Client: The target is a Cyanovirin-N domain-containing protein from Erythrobacteraceae, possibly one domain of it: MLFLSVLLAAPLANQAVDSQRYSGDCIYPPELAKRAPETLLLTCQRAEITATSIAFGLAGWDVETRFHGRFDGNRLDLDSVTLTNGRTVAVRGLCQVSYANSRVSTIACTAVSDAEGSLAVNFVRLG

The starting design is a 64-residue minibinder: QKYKSPAERELALNVMILIQEFPIYGNKVLLKRGGASEEDVKEYAEHLEEAQKKLKEAQEELAQ

A model of the two together, with the target as the first chain:
């Protein structure tokens, strides 16, 4: 009798359909670490974009760093980051996604936390 | 409508400088790597020029 309402709610898992992972590398200008020694520069080989987040991991994706926020076009305005240890910290900053011929080409993120310092990512896609 | 305080202004401009230095470096790497289509090379160069312009604007604004 009432079971029809439950079935109709199940198809709205939009986030799973929008998830995409990309292979690449996190790369940095050679002198950046010397200029910004208190900024953690993430090592990565894969990236994932969802409706509300961008995450980075190594090839096996055993751990991840996930930047959360809201998209305004190709810019994700950040409110928090979930670190590899599972802790989520509030941040200010943004991620910028660039596309070449409708394909992700680069993703740059910078996040600042009063408690955890600065975190930055410069992802370049392979292929 | 710009910034709430001088500290917020400095933070925002320094974030913008860094977020532009990254695609400058990334697009230079993509252009140097080779093997990209002519369409991709054109877009990498356009992204590089756009990021360089935004970096210069942020640096000039911060110096004010």
């Amino acid at each position: 009798m009432l079971f029809l309402s439950v079935l109709l709610a199940a198809p709205l898992a939009n986030q799973a359909v929008d998830s995409q992972r990309y292979s690449g590398d996190c790369i940095y200008p050679p002198e950046l670490a010397k200029r910004a020694p208190e900024t953690l520069l993430l090592t990565c080989q894969r990236a994932e974009i969802t409706a509300t987040s961008i995450a980075f991991g190594l090839a096996g994706w055993d751990v991840e760093t996930r930047f959360h926020g809201r998209f305004d076009g190709n810019r994700l305005d950040l409110d928090s980051v979930t670190l590899t240890n599972g802790r989520t910290v509030a941040v200010r900053g943004l991620c910028q996604v660039s596309y070449a011929n409708s394909r992700v080409s680069t993703i740059a993120c910078t996040a600042v936390s009063d408690a955890e310092g600065s975190l930055a990512v410069n992802f370049v896609r392979l292929g | 409508q710009k910034y709430k305080s001088p500290a917020e202004r400095e933070l925002a401009l320094n974030v913008m400088i860094l977020i532009q230095e990254f695609p400058i470096y990334g697009n230079k790497v993509l252009l140097k790597r080779g093997g990209a289509s002519e369409e991709d090379v054109k877009e990498y160069a356009e992204h590089l020029e756009e990021a360089q312009k935004k970096l210069k604007e942020a640096q000039e604004e911060l110096a004010q």

How does it sit?

Consultant: The structures and binding effects here are all computed, not measured. The binder's first helix lays L11, V15, L18, I19 and F22 across a largely nonpolar surface that includes the target's L32, L94, A108, T110 and V112. Its Y25 rests on the target's I27 through P30, and its E21 pairs with target R35. The second helix meets the target around Y99 to R103.

Client: What does E21W do to binding? It replaces the first-helix glutamate that forms the salt bridge with target R35.

Consultant: It greatly weakens predicted binding, and no reliable pose emerges. Tryptophan cannot balance the arginine's charge, and its bulk may fit poorly. The start remains the working design.

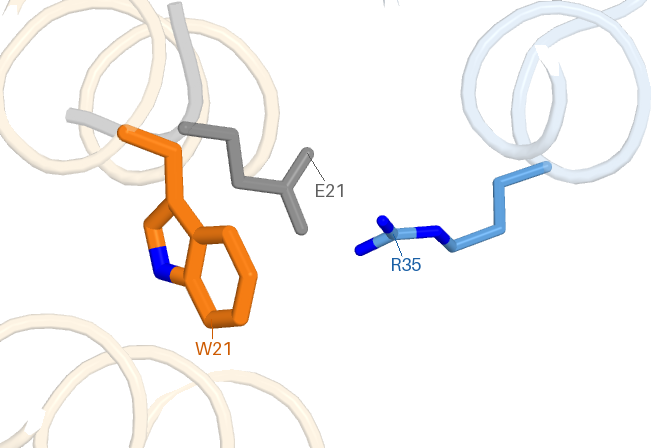
E21W beside target R35, with the old side chain gray, the new one orange and target residues blue. In every panel, a dashed line is a polar contact in that particular model; only those that persist from model to model count as bonds in the text.

Client: Does V29T/H47N hurt binding? V29 in the first helix touches target I27, while H47 in the second touches target A100 and hydrogen-bonds to the target's Y99 backbone.

Consultant: No, it is predicted to help, and this becomes the working design. T29 still meets target I27, and N47 keeps the backbone bond without the A100 contact. The binder's Q20 also gains a hydrogen bond to target Q96. A compact amide seems sufficient at position 47, but neither change can take the credit alone.

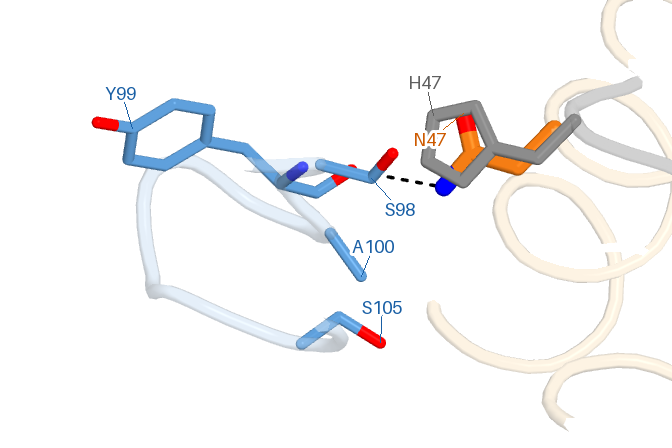
H47N with target S98, Y99, A100 and S105.

Client: Is binding enhanced by L18Y/R33N? Both sit in the first helix, L18 against target L32 and R33 against target L126.

Consultant: No, predicted binding is diminished, so both are dropped. Y18 reaches target L32 and T110, but N33 only grazes L126. The binder's E8 loses its salt bridge with target R92, and its L11 and V15 lose contact with target V112 and T110. The larger ring may lift that end of the helix.

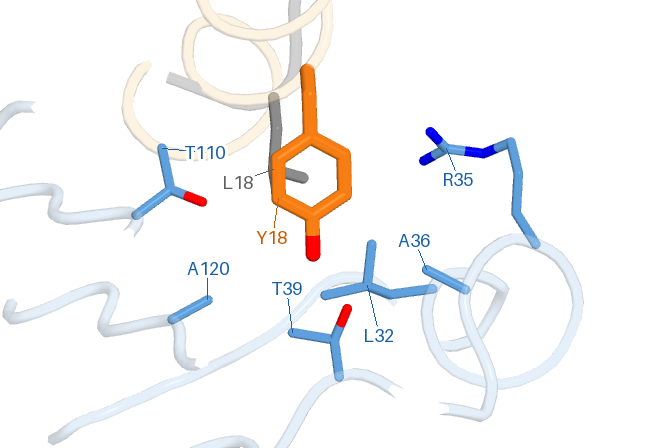
L18Y near target L32, R35, T110 and A120.

Client: Would switching to E21L/Y44N improve our hit? E21 pairs with target R35, and Y44 in the second helix leans on target A100.

Consultant: No, it is a large predicted setback, with no dependable pose, so we don't switch. A second loss involving E21 suggests its charge matters, though removing the Y44 ring may contribute.

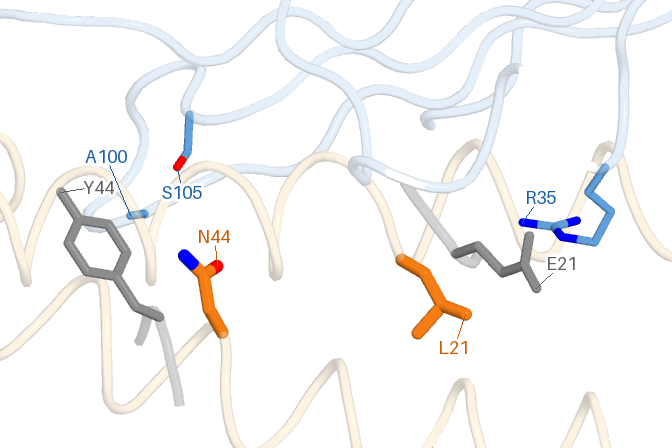
E21L/Y44N laid onto the earlier pose, with target R35, A100 and S105.

Client: Does G26W/R33I impair binding? In the first helix, G26 just brushes target I27, N122 and V124, and R33 lies against target L126.

Consultant: Yes, modelled binding is severely impaired, and the working design stands. The variant cannot be placed with confidence. Glycine probably lets the helix approach closely where tryptophan has no room, although R33I clouds that reading.

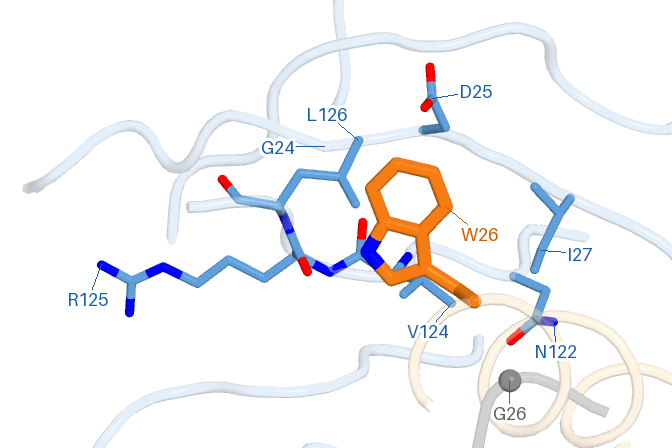
G26W superimposed on the earlier pose, among target I27, N122 and V124.

Client: What does L30Y do? That first-helix leucine rests on target V124.

Consultant: It sharply weakens predicted binding, so L30 stays. Y30 touches target A100, S105, V124 and R125, but the binder shifts. Some new contacts form, while its Q20 loses the bond to target Q96 and its E43 leaves target A100. The ring seems too large to fit without moving everything else.

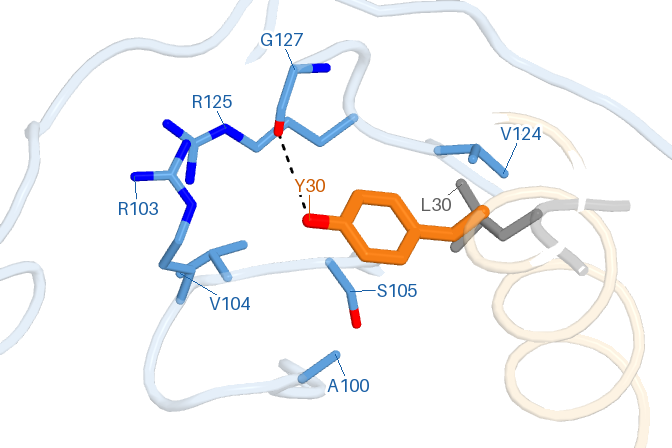
L30Y with target A100, S105, V124 and R125.

Client: Does F22L hurt? F22, midway along the first helix, touches target Y28, P29, L32, A108, A120, V121 and N122, and its backbone hydrogen-bonds to N122.

Consultant: No, it helps in the predictions and joins the working design. L22 keeps the backbone bond but contacts only target A108 and N122. The reduced contacts don't explain the gain; perhaps a smaller hydrophobic side chain lets the helix settle more comfortably.

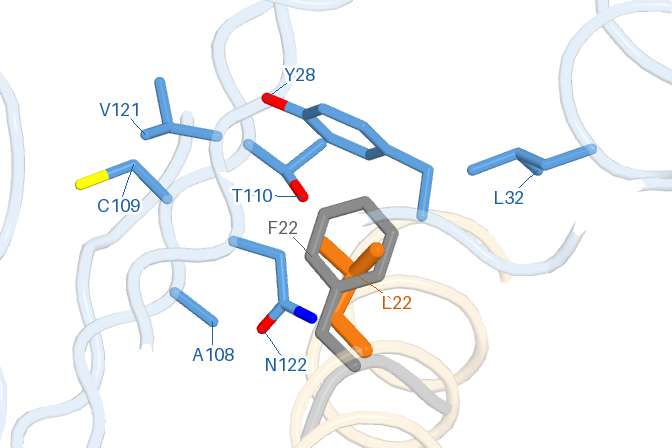
F22L among target Y28, L32, A108 and N122.

Client: Is binding enhanced by L22S, replacing the leucine that now sits on target A108 and N122?

Consultant: No, computed binding is greatly diminished, and we keep leucine. S22 touches target P29 and N122 in a displaced pose, without the backbone bond. The binder's I19, Y25 and T29 also lose interactions. Serine is probably too small and polar to seat this part of the helix.

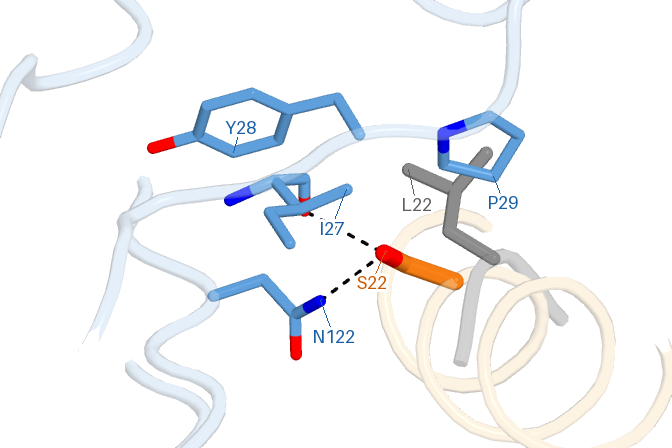
L22S with target I27, Y28, P29 and N122, the old binder laid onto the new pose.

Client: Would V15I/L22Y be an improvement? V15 in the first helix meets target T110, and L22 meets target A108 and N122.

Consultant: No, a major setback is predicted, so neither is kept. I15 adds target G93 and L94, and Y22 adds target L32 and A120. However, the binder's L11 and L18 lose packing, and its Y25 loses a hydrogen bond to the target's Y28 backbone. Extra bulk may wedge the neighbors away, though either change could be responsible.

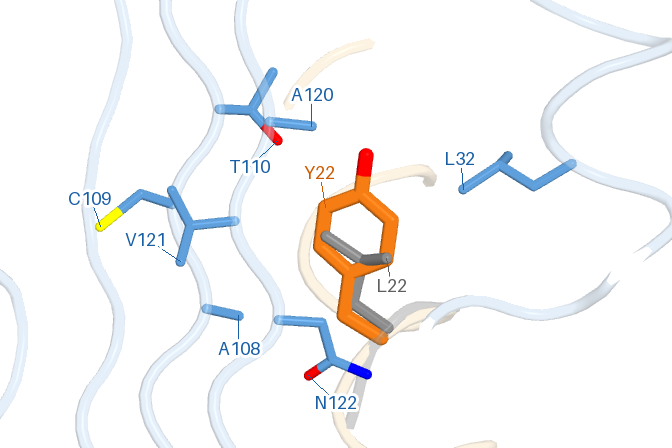
L22Y beside target L32, A108, A120 and N122.

Client: Does L11Y/R33Y impair binding? Toward opposite ends of the first helix, L11 touches target V112 and R33 touches target L126.

Consultant: No, predicted binding is left intact, and the working design is unchanged. Y11 contacts target R92 and V112, Y33 finds no lasting partner, and the binder's V15 loses target T110. Both positions may be tolerant, or the effects may cancel.

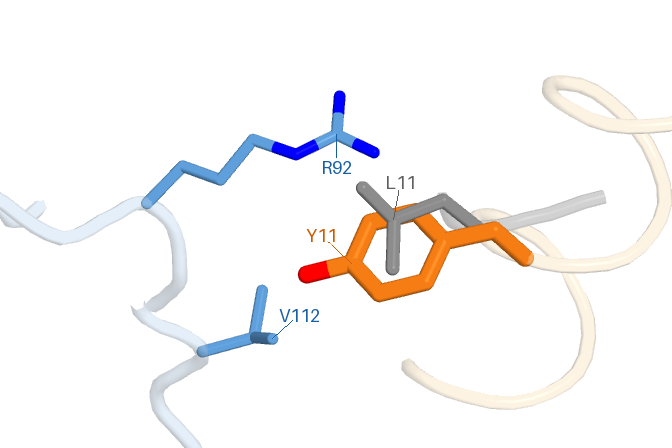
L11Y with target R92 and V112.

Client: What does R33K do alone, at that same contact with target L126?

Consultant: Nothing notable; modelled binding holds steady, and R33 stays. Lysine also lies against target L126, presumably because it offers a similarly long, flexible chain.

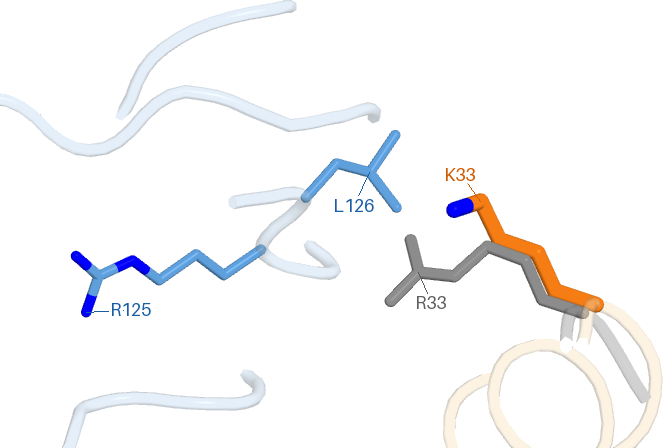
R33K next to target R125 and L126.

Client: Does L11D hurt? It puts an acid where leucine touches target V112.

Consultant: No, predicted binding is essentially unchanged, and we retain L11. D11 forms a salt bridge with target R92 while the binder's E8 loses its own. One ion pair apparently replaces another, and the V112 contact seems dispensable.

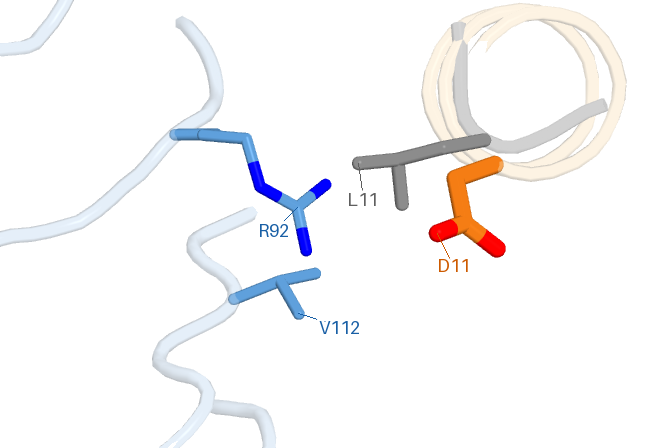
L11D near target R92 and V112.

Client: Is binding enhanced by Y25M? This first-helix tyrosine covers target I27, Y28, P29 and P30 and hydrogen-bonds to the Y28 backbone.

Consultant: No, it is predicted to fall steeply, so Y25 stays. M25 makes no persistent contact and the binder moves, losing its L22 backbone bond and the packing of T29 and L30. A flat ring likely suits this proline-rich loop, and methionine supplies neither that surface nor a hydroxyl.

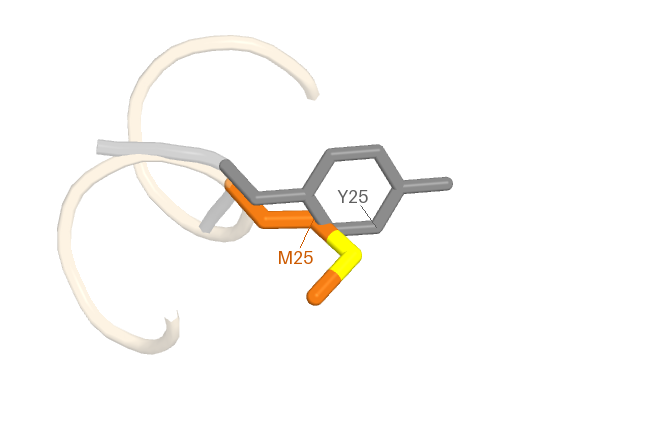
Y25M with the old binder laid onto the new pose and no target residue near enough to draw.

Client: Would adopting L22N/Y25E improve our hit? L22 sits on target A108 and N122, and Y25 on the target's I27 through P30.

Consultant: No, it is a large computed setback and is set aside. There is no trustworthy pose to read, but making both packing residues strongly polar plausibly removes the interface's hydrophobic center.

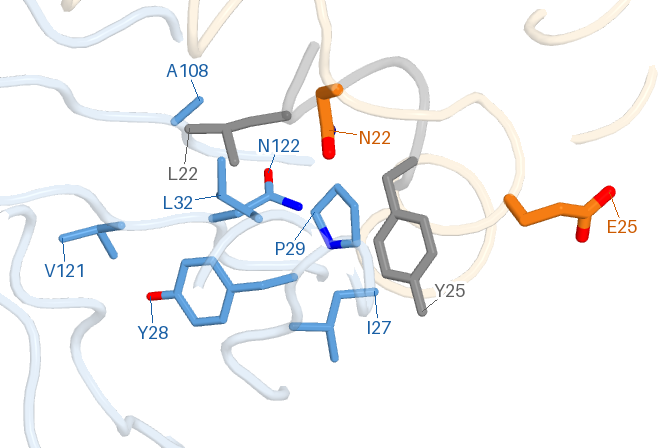
L22N/Y25E placed on the earlier pose, with target I27, Y28, P29, A108 and N122.

Client: Does P23V/E43D impair binding? P23 in the first helix skims target T106, A108 and N122. E43 in the second touches target A100 and hydrogen-bonds to the target's N101 backbone.

Consultant: No, it improves predicted binding and becomes the working design. V23 lightly touches target Q96, S98, A108 and N122, D43 keeps the glutamate's interactions, and the binder's I19 gains contact with target Q96. Removing proline may relax the helix, or the shorter acid may fit better; the pair doesn't separate these.

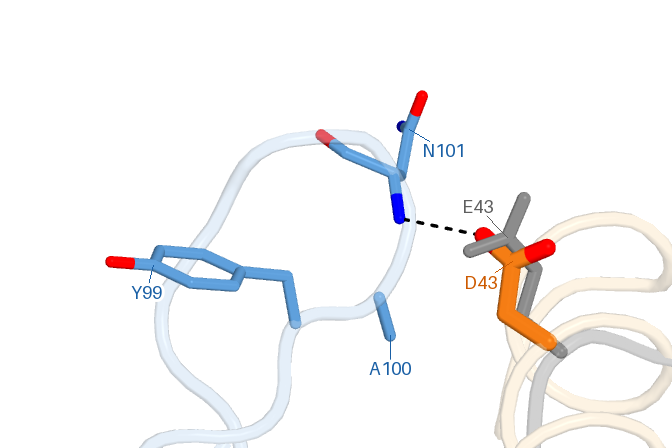
E43D with target Y99, A100 and N101.

Client: What does I19L/V23T do? In the first helix, I19 rests on target L94, Q96, A108, C109 and T110, and V23 has only those light contacts.

Consultant: Predicted binding holds steady, so neither is carried forward. L19 trades target T110 for C95, and T23 hydrogen-bonds to target Q96. Leucine seems a comparable filler, and the new bond may only repay the cost of shedding water.

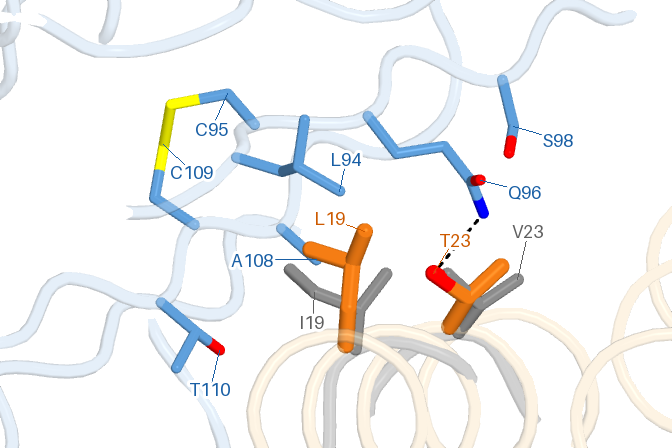
I19L/V23T among target L94, C95, Q96, A108 and T110.

Client: Which design is best overall?

Consultant: The one carrying F22L/P23V/V29T/E43D/H47N, with a confidently modelled interface and far better predicted binding than the start: QKYKSPAERELALNVMILIQELVIYGNKTLLKRGGASEEDVKDYAENLEEAQKKLKEAQEELAQ

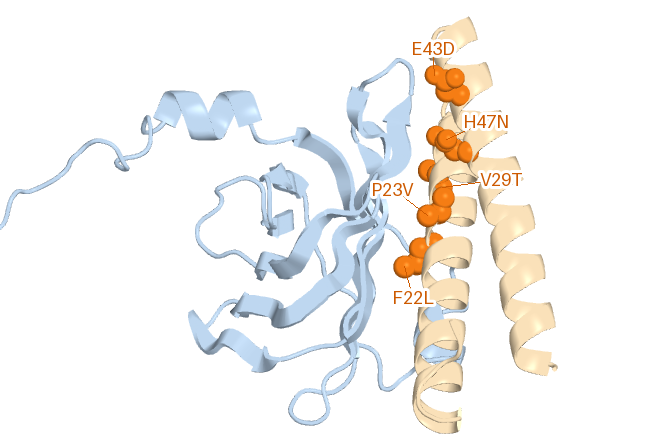
The whole final complex, target pale blue and binder pale orange, with side chains that differ from the start as orange spheres.

Client: So what does this target want from a binder?

Consultant: The predictions favor a helix with moderately sized hydrophobic side chains at 15, 18, 19, 22 and 30, tyrosine at 25 against the target's I27 through P30, and glutamate at 21 facing target R35. They also favor, as parts of paired changes, valine at 23, threonine at 29, and short polar residues at 43 and 47 that bond to the target's backbone. Binder positions 11 and 33 appear more forgiving.

They argue against losing the binder's E21 or Y25, putting a small polar residue at 22, or placing a large ring at 30 and probably at 18, 22 or 26. A side chain that touches more of the target can still lower predicted binding if it unseats its neighbors.